# Tuning a nanobody against a DUF4176 protein

The starting design is a 113-residue nanobody, modelled against the strands and neighbouring loops of a DUF4176 domain-containing protein from Bacillota.

Target sequence: MEDFLPIGSVVLLKNANKKLMIYGRKQLQADTGRLWDYVGCLYPEGNISADYTYMFNHLDIAEVIFTGFKNEEEEKFQILLKSIVQKKPEESNG

Starting design: QVQLQESGGGLVQAGGSLRLSCAASGNVSRLSRRGWYRQAPGKEREFVAAIQGFNVTDYADSVKGRFTISRDNAKNTVYLQMNSLKPEDTAVYYCASGNGRYWGQGTQVTVSS

From CDR2, binder F54 sits among target L13, A16, K18, L20, L42 and Y54. Binder R33, D58 and R101 form salt bridges with target D31, R34 and D51, respectively. From the framework, binder Y37 hydrogen-bonds to target D31, and binder F47 rests on target T32.

Mutations always refer to the binder, and numbering runs sequentially along each chain, without an antibody scheme. Every structure and every effect on binding here is computed from a predicted interface, not measured.

## Variant 1

Problem: Binder Q52 touches target Y54 and hydrogen-bonds to the target M55 backbone, binder F54 occupies the leucine-rich patch, and binder V56 meets target W36 and D60. Is predicted binding worse or better with Q52M, F54Y and V56L?

Solution: Far worse. No reliable pose emerges. Methionine cannot reproduce the glutamine hydrogen bond, and tyrosine may push a hydroxyl into greasy surroundings, but these effects cannot be separated.

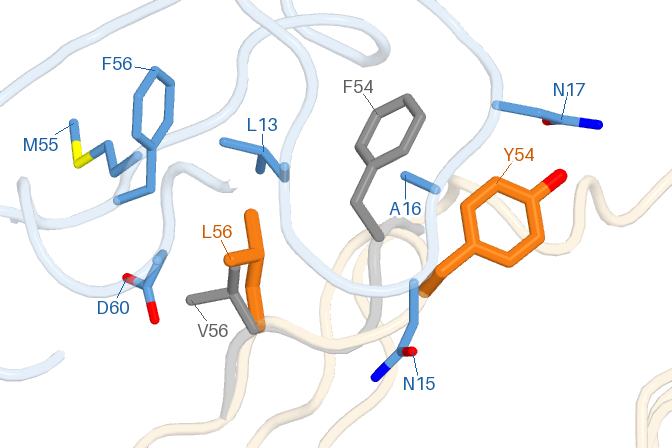
F54Y and V56L laid onto the earlier pose, with old side chains gray, new ones orange, and target residues including L13, A16 and F56 blue. Only one of the repeated predictions is pictured each time, with dashes for its possible hydrogen bonds; the text goes by what most predictions agree on, which may be fewer bonds.

## Variant 2

Problem: Binder S29 grazes target Y52, while binder L31 contacts target L42, Y52 and Y54. Binder F54 fills its patch, and binder D58 meets target R34 and W36. Can I order S29D, L31F, F54M and D58Y without worrying about losing binding?

Solution: No, binding is predicted to drop sharply. The nanobody's placement becomes uncertain, plausibly because it gives up both the ring at position 54 and a salt bridge.

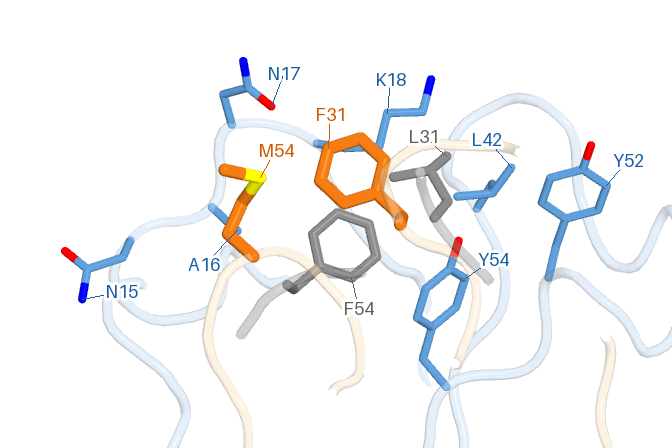
F54M and L31F near target A16, K18, L42, Y52 and Y54.

## Variant 3

Problem: Binder Q52, F54 and V56 span the target from Y54 and M55 across the leucines to W36. How would you describe the impact of Q52I, F54I and V56Y on predicted binding?

Solution: Strongly negative, most likely. There is no dependable pose to inspect. Branched isoleucine may fit poorly where a flat ring lay, and tyrosine may crowd the space valine occupied.

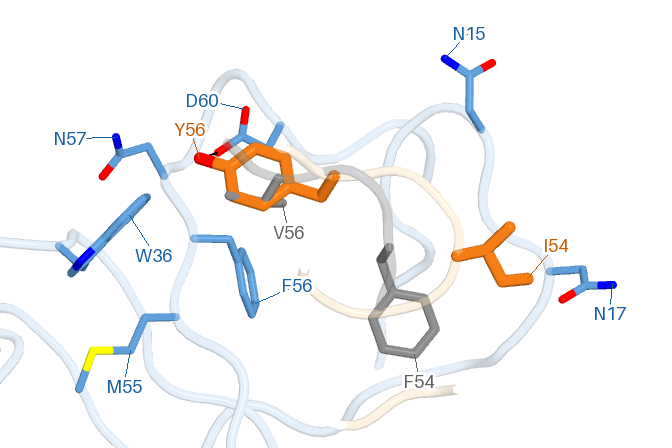
F54I and V56Y near target N15, W36, F56 and D60.

## Variant 4

Problem: Binder S32 and G98 brush target D51, which pairs with binder R101. Is the computed effect of S32M, G98R and R101W on affinity positive, negative, or null?

Solution: Negative. The new contacts are uncertain, but an arginine at position 98 apparently fails to make up for the lost one, at least with so much added bulk.

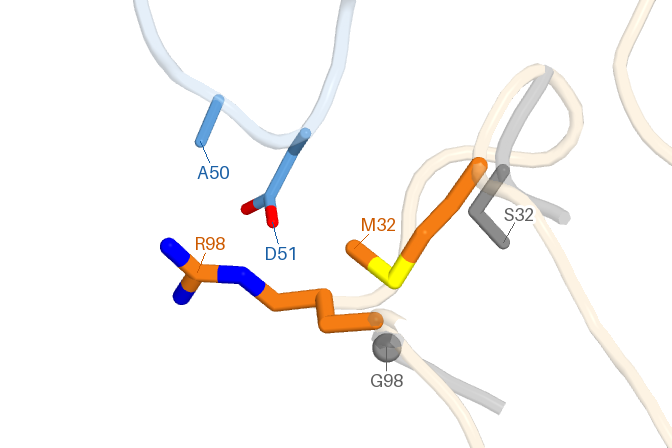
S32M and G98R beside target A50 and D51.

## Variant 5

Problem: Binder S29 and N55 skim target Y52 and N15, respectively. Binder L31 contacts target L42, Y52 and Y54, and binder Q52 bonds to the target M55 backbone. Is the set S29R, L31F, Q52N and N55G an upgrade?

Solution: Yes, a predicted upgrade, and it becomes the running best. Binder R29 lies against target Y52 and forms a salt bridge with target D51. Binder F31 loses a backbone hydrogen bond but leans on target K18, L42 and Y54. Binder N52 makes only light contact, G55 makes no steady contact, and F54 slips off target A16. The new charge pair and aromatic packing may outweigh these losses, though no mutation is tested alone.

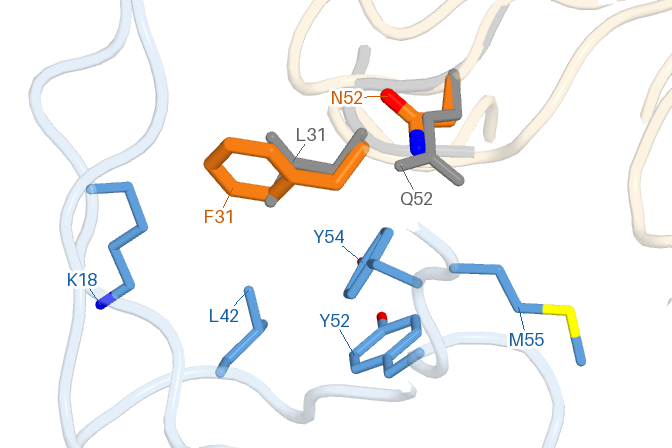
L31F and Q52N near target K18, L42, Y52, Y54 and M55.

## Variant 6

Problem: Binder R30 has no lasting target contact, while binder F31 touches target K18, L42 and Y54. If we make R30E and F31L, do we lose affinity?

Solution: No, we are predicted to gain it, and both mutations join the running best. Neither new residue holds a steady contact, so the contacts do not explain the gain.

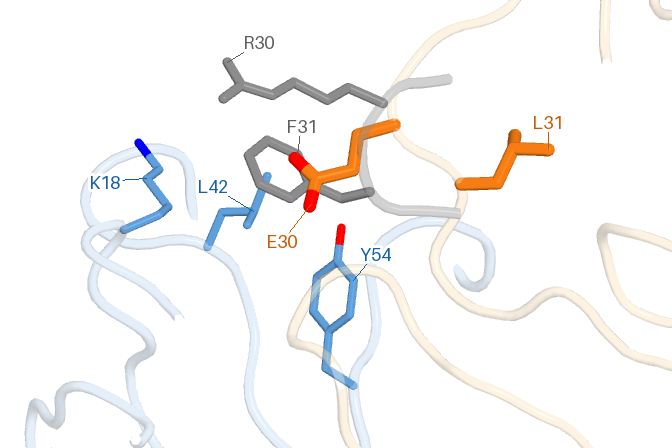
F31L and R30E shown with target K18, L42 and Y54.

## Variant 7

Problem: Binder R29 now only grazes target Y52. Binder R33 rests on target Q29 and pairs with target D31, while binder G53 has no regular partner. Is modelled binding worse or better with R29W, R33S and G53V?

Solution: Far worse. No trustworthy pose remains. Serine cannot supply the salt bridge, and valine may strain a loop shaped around glycine.

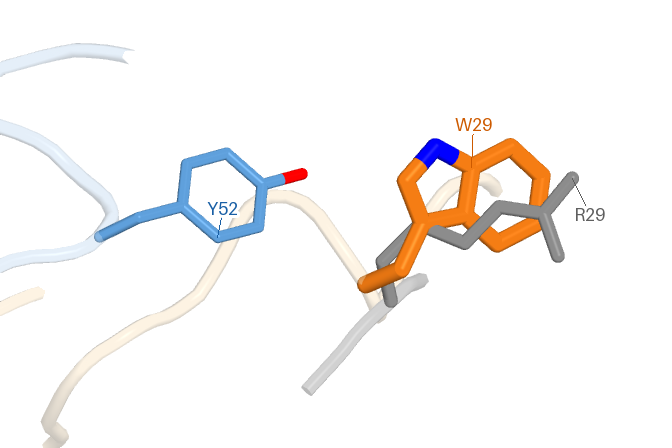
R29W laid onto the earlier pose beside target Y52.

## Variant 8

Problem: Binder R29 skims target Y52, and binder R33 engages target Q29 and D31. Can I order R29S and R33K without worrying about losing binding?

Solution: No, predicted binding falls steeply. Binder S29 still skims target Y52, but binder K33 loses the salt bridge and scarcely reaches target Q29. New contacts from binder L31 and N52 to target Y54 do not compensate. This suggests that position 33 needs arginine's reach and forked hydrogen-bonding group as well as its charge, although R29S may contribute.

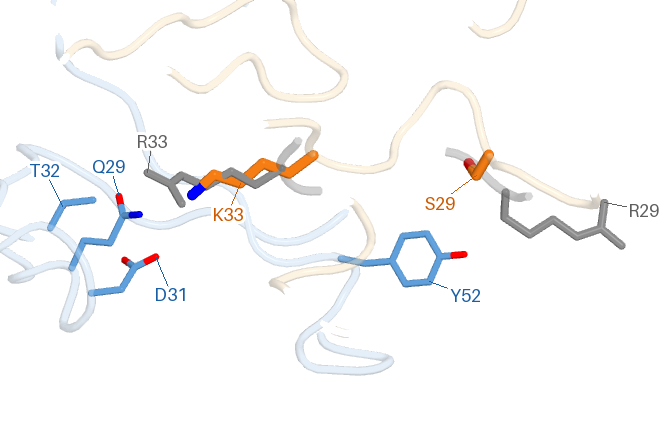
R33K and R29S near target Q29, D31, T32 and Y52.

## Variant 9

Problem: Binder V56 nestles against target W36, F56 and D60, and binder D58 pairs with target R34. Binder R29 and G53 make little or no contact. How would you describe the impact of R29S, G53A, V56D and D58S on binding?

Solution: Very negative, by prediction. The complex has no convincing arrangement. Likely liabilities include the missing salt bridge and a carboxylate placed among aromatic rings, next to acidic target D60.

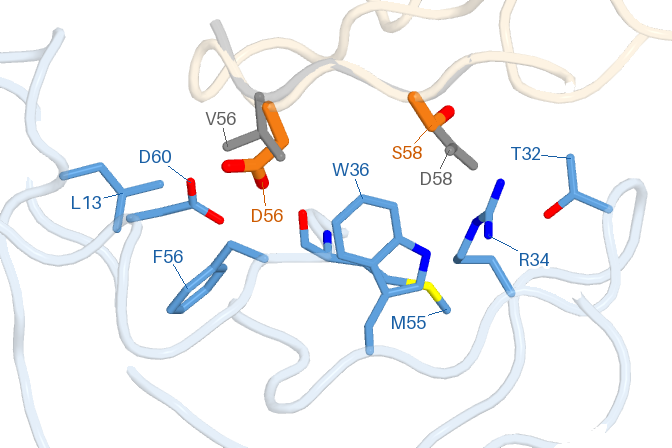
V56D and D58S laid onto the earlier pose near target R34, W36, F56 and D60.

## Variant 10

Problem: Binder S32 lacks a steady contact, binder R33 pairs with target D31, and binder V56 meets target W36, F56 and D60. Is the expected effect of S32F, R33S and V56M on affinity positive, negative, or null?

Solution: Negative, by a wide margin. The pose is unreliable. Losing R33 again is a plausible cause, though the two larger side chains could also interfere.

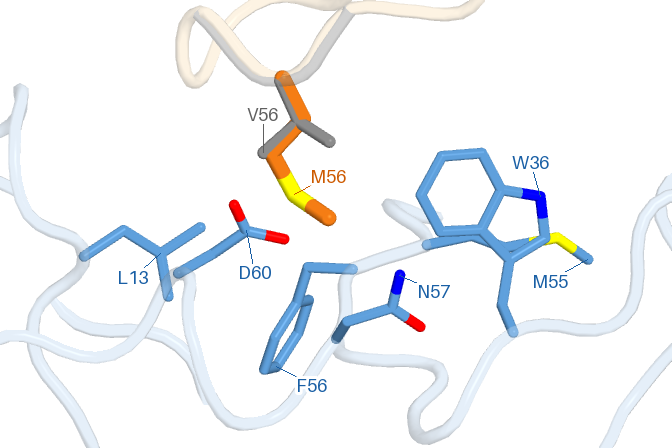
V56M laid onto the earlier pose near target L13, W36, F56 and D60.

## Variant 11

Problem: Binder G53 has no steady partner, while binder F54 sits among the target leucines. Target R34 is held by binder D58 and a backbone hydrogen bond from binder Y59. Is the set G53T, F54L, D58R and Y59G an upgrade?

Solution: No, a large predicted downgrade. The nanobody cannot be placed with confidence. Arginine probably repels target R34, and leucine may cover the hydrophobic patch less fully.

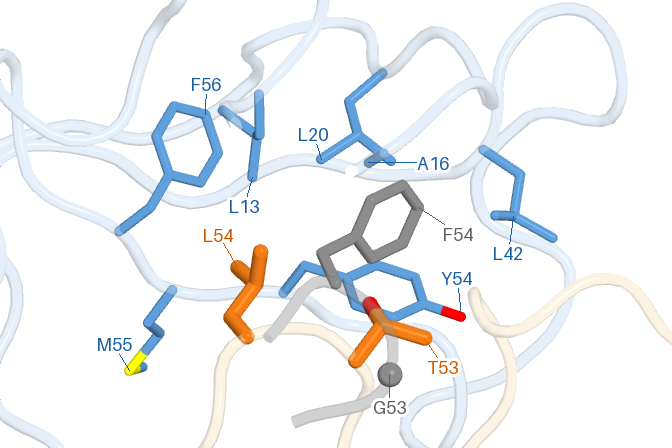
F54L and G53T near target L13, A16, L20, L42 and Y54.

## Variant 12

Problem: Binder N52 now hydrogen-bonds to the target M55 backbone. Binder G53 makes no lasting contact, and binder V56 touches target W36, F56 and D60. If we make N52Q, G53S and V56I, do we lose affinity?

Solution: Yes, predicted affinity falls heavily. These modest chemical changes leave no clear pose. Since the starting design accommodates Q52, the lost glycine is one suspect: it permits backbone angles that other residues resist.

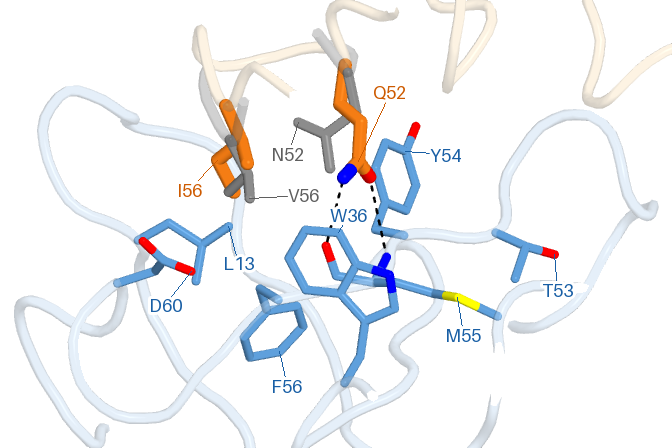
V56I and N52Q near target L13, W36, Y54, M55 and F56.

## Variant 13

Problem: Binder R29 brushes target Y52, and binder S32 has no regular contact. Binder Y59 makes a backbone hydrogen bond to target R34, and binder R101 pairs with target D51. Is predicted binding worse or better with R29T, S32D, Y59N and R101V?

Solution: Far worse. The new contacts cannot be read reliably. Removing two arginines and adding an aspartate probably makes a poor electrostatic match for target D51.

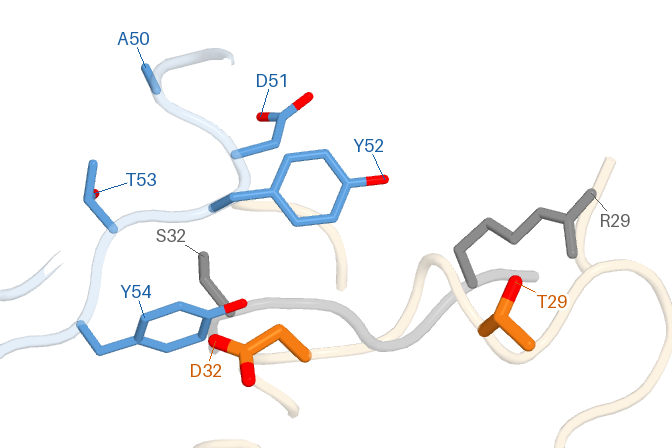
S32D and R29T near target A50, D51 and Y52.

## Variant 14

Problem: Binder S32 and G55 lack steady contacts, while binder V56 lies against target W36, F56 and D60. Can I order S32G, G55N and V56I without worrying about losing binding?

Solution: Yes, binding is expected to improve, and this becomes the running best. Binder I56 keeps valine's contacts and also reaches target L13. Binder G32 grazes target D51, binder N55 has no steady partner, and binder N99 gains a hydrogen bond to the target A50 backbone. Fuller packing and a better seated CDR3 may both help. V56I also appears in variant 12, so its companions evidently matter.

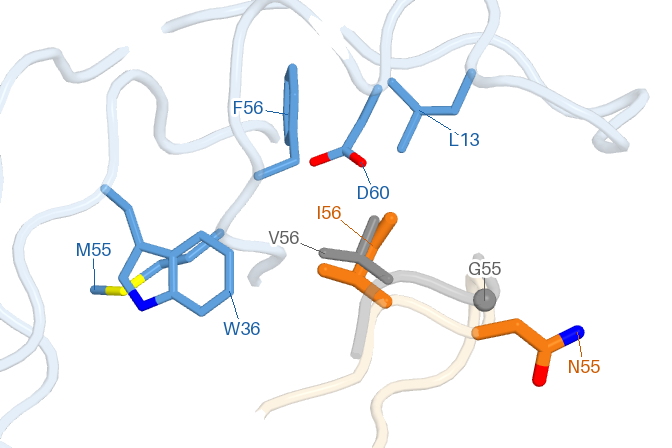
V56I and G55N near target L13, W36, M55, F56 and D60.

## Variant 15

Problem: Binder G32 lightly touches target D51, the salt-bridge partner of binder R101. How would you describe the impact of G32N and R101S on computed binding?

Solution: Strongly negative, most likely. Binder N32 keeps the light touch, but S101 makes no steady contact, and binder N99 loses its hydrogen bonds to target A50 and D51. The arginine may hold CDR3 in place, although crowding at position 32 is also possible.

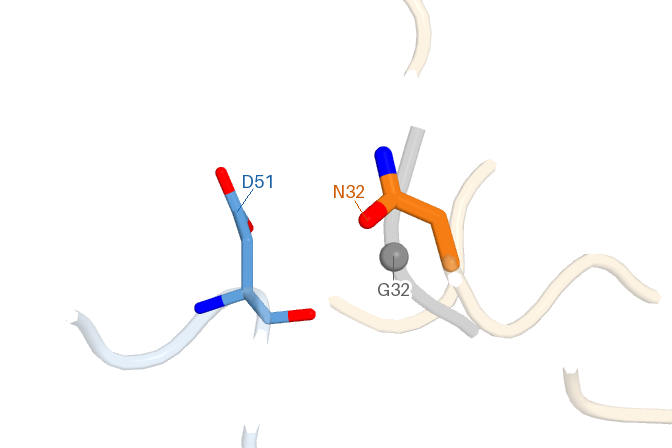
G32N beside target D51.

## Variant 16

Problem: Binder V28 has no lasting contact, and binder R29 skims target D51 and Y52. Is the predicted effect of V28I and R29Y on affinity positive, negative, or null?

Solution: Negative. Binder I28 adds no steady contact. Binder Y29 gains a backbone hydrogen bond to target Y52, but binder N99 loses its bond to target D51. That loss, or the reduced positive charge nearby, may outweigh the gain.

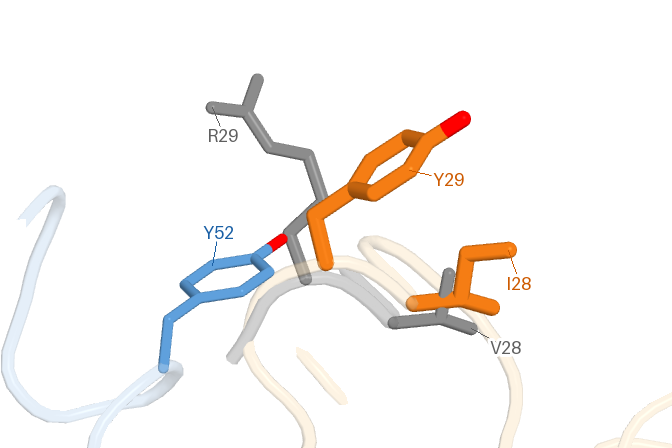
R29Y and V28I shown with target Y52.

## What the predictions favor

Variant 14 is the overall best, with far better predicted binding than the start. It carries S29R, R30E, S32G, Q52N and V56I, while positions 31 and 55 have returned to their original residues.

Final design: QVQLQESGGGLVQAGGSLRLSCAASGNVRELGRRGWYRQAPGKEREFVAAINGFNITDYADSVKGRFTISRDNAKNTVYLQMNSLKPEDTAVYYCASGNGRYWGQGTQVTVSS

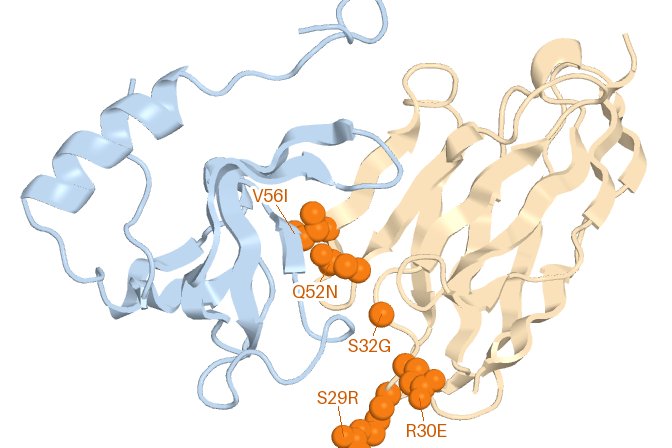
The final complex, with the target pale blue, the binder pale orange, and side chains that differ from the start as orange spheres.

The predictions favor a hydrophobic centre in CDR2: phenylalanine at binder position 54 against target L13, L20, L42 and Y54, and isoleucine at position 56 against target L13, W36 and F56. Alongside them, binder N52 rests on target Y54.

Around that centre they favor matched charges, with binder R33 facing target D31, binder D58 facing target R34, and binder R101 facing target D51. Binder Y37 and N99 add hydrogen bonds to those same target aspartates, and binder F47 covers target T32.

The changes to avoid are removing those charge pairs, even by putting lysine at position 33, and replacing binder F54, G53 or R29. Variants with leucine, methionine, tyrosine or aspartate at binder position 56 also fare poorly, as do those with anything larger than serine at position 32. Because every variant combines mutations, each of these preferences is an inference from the overall pattern.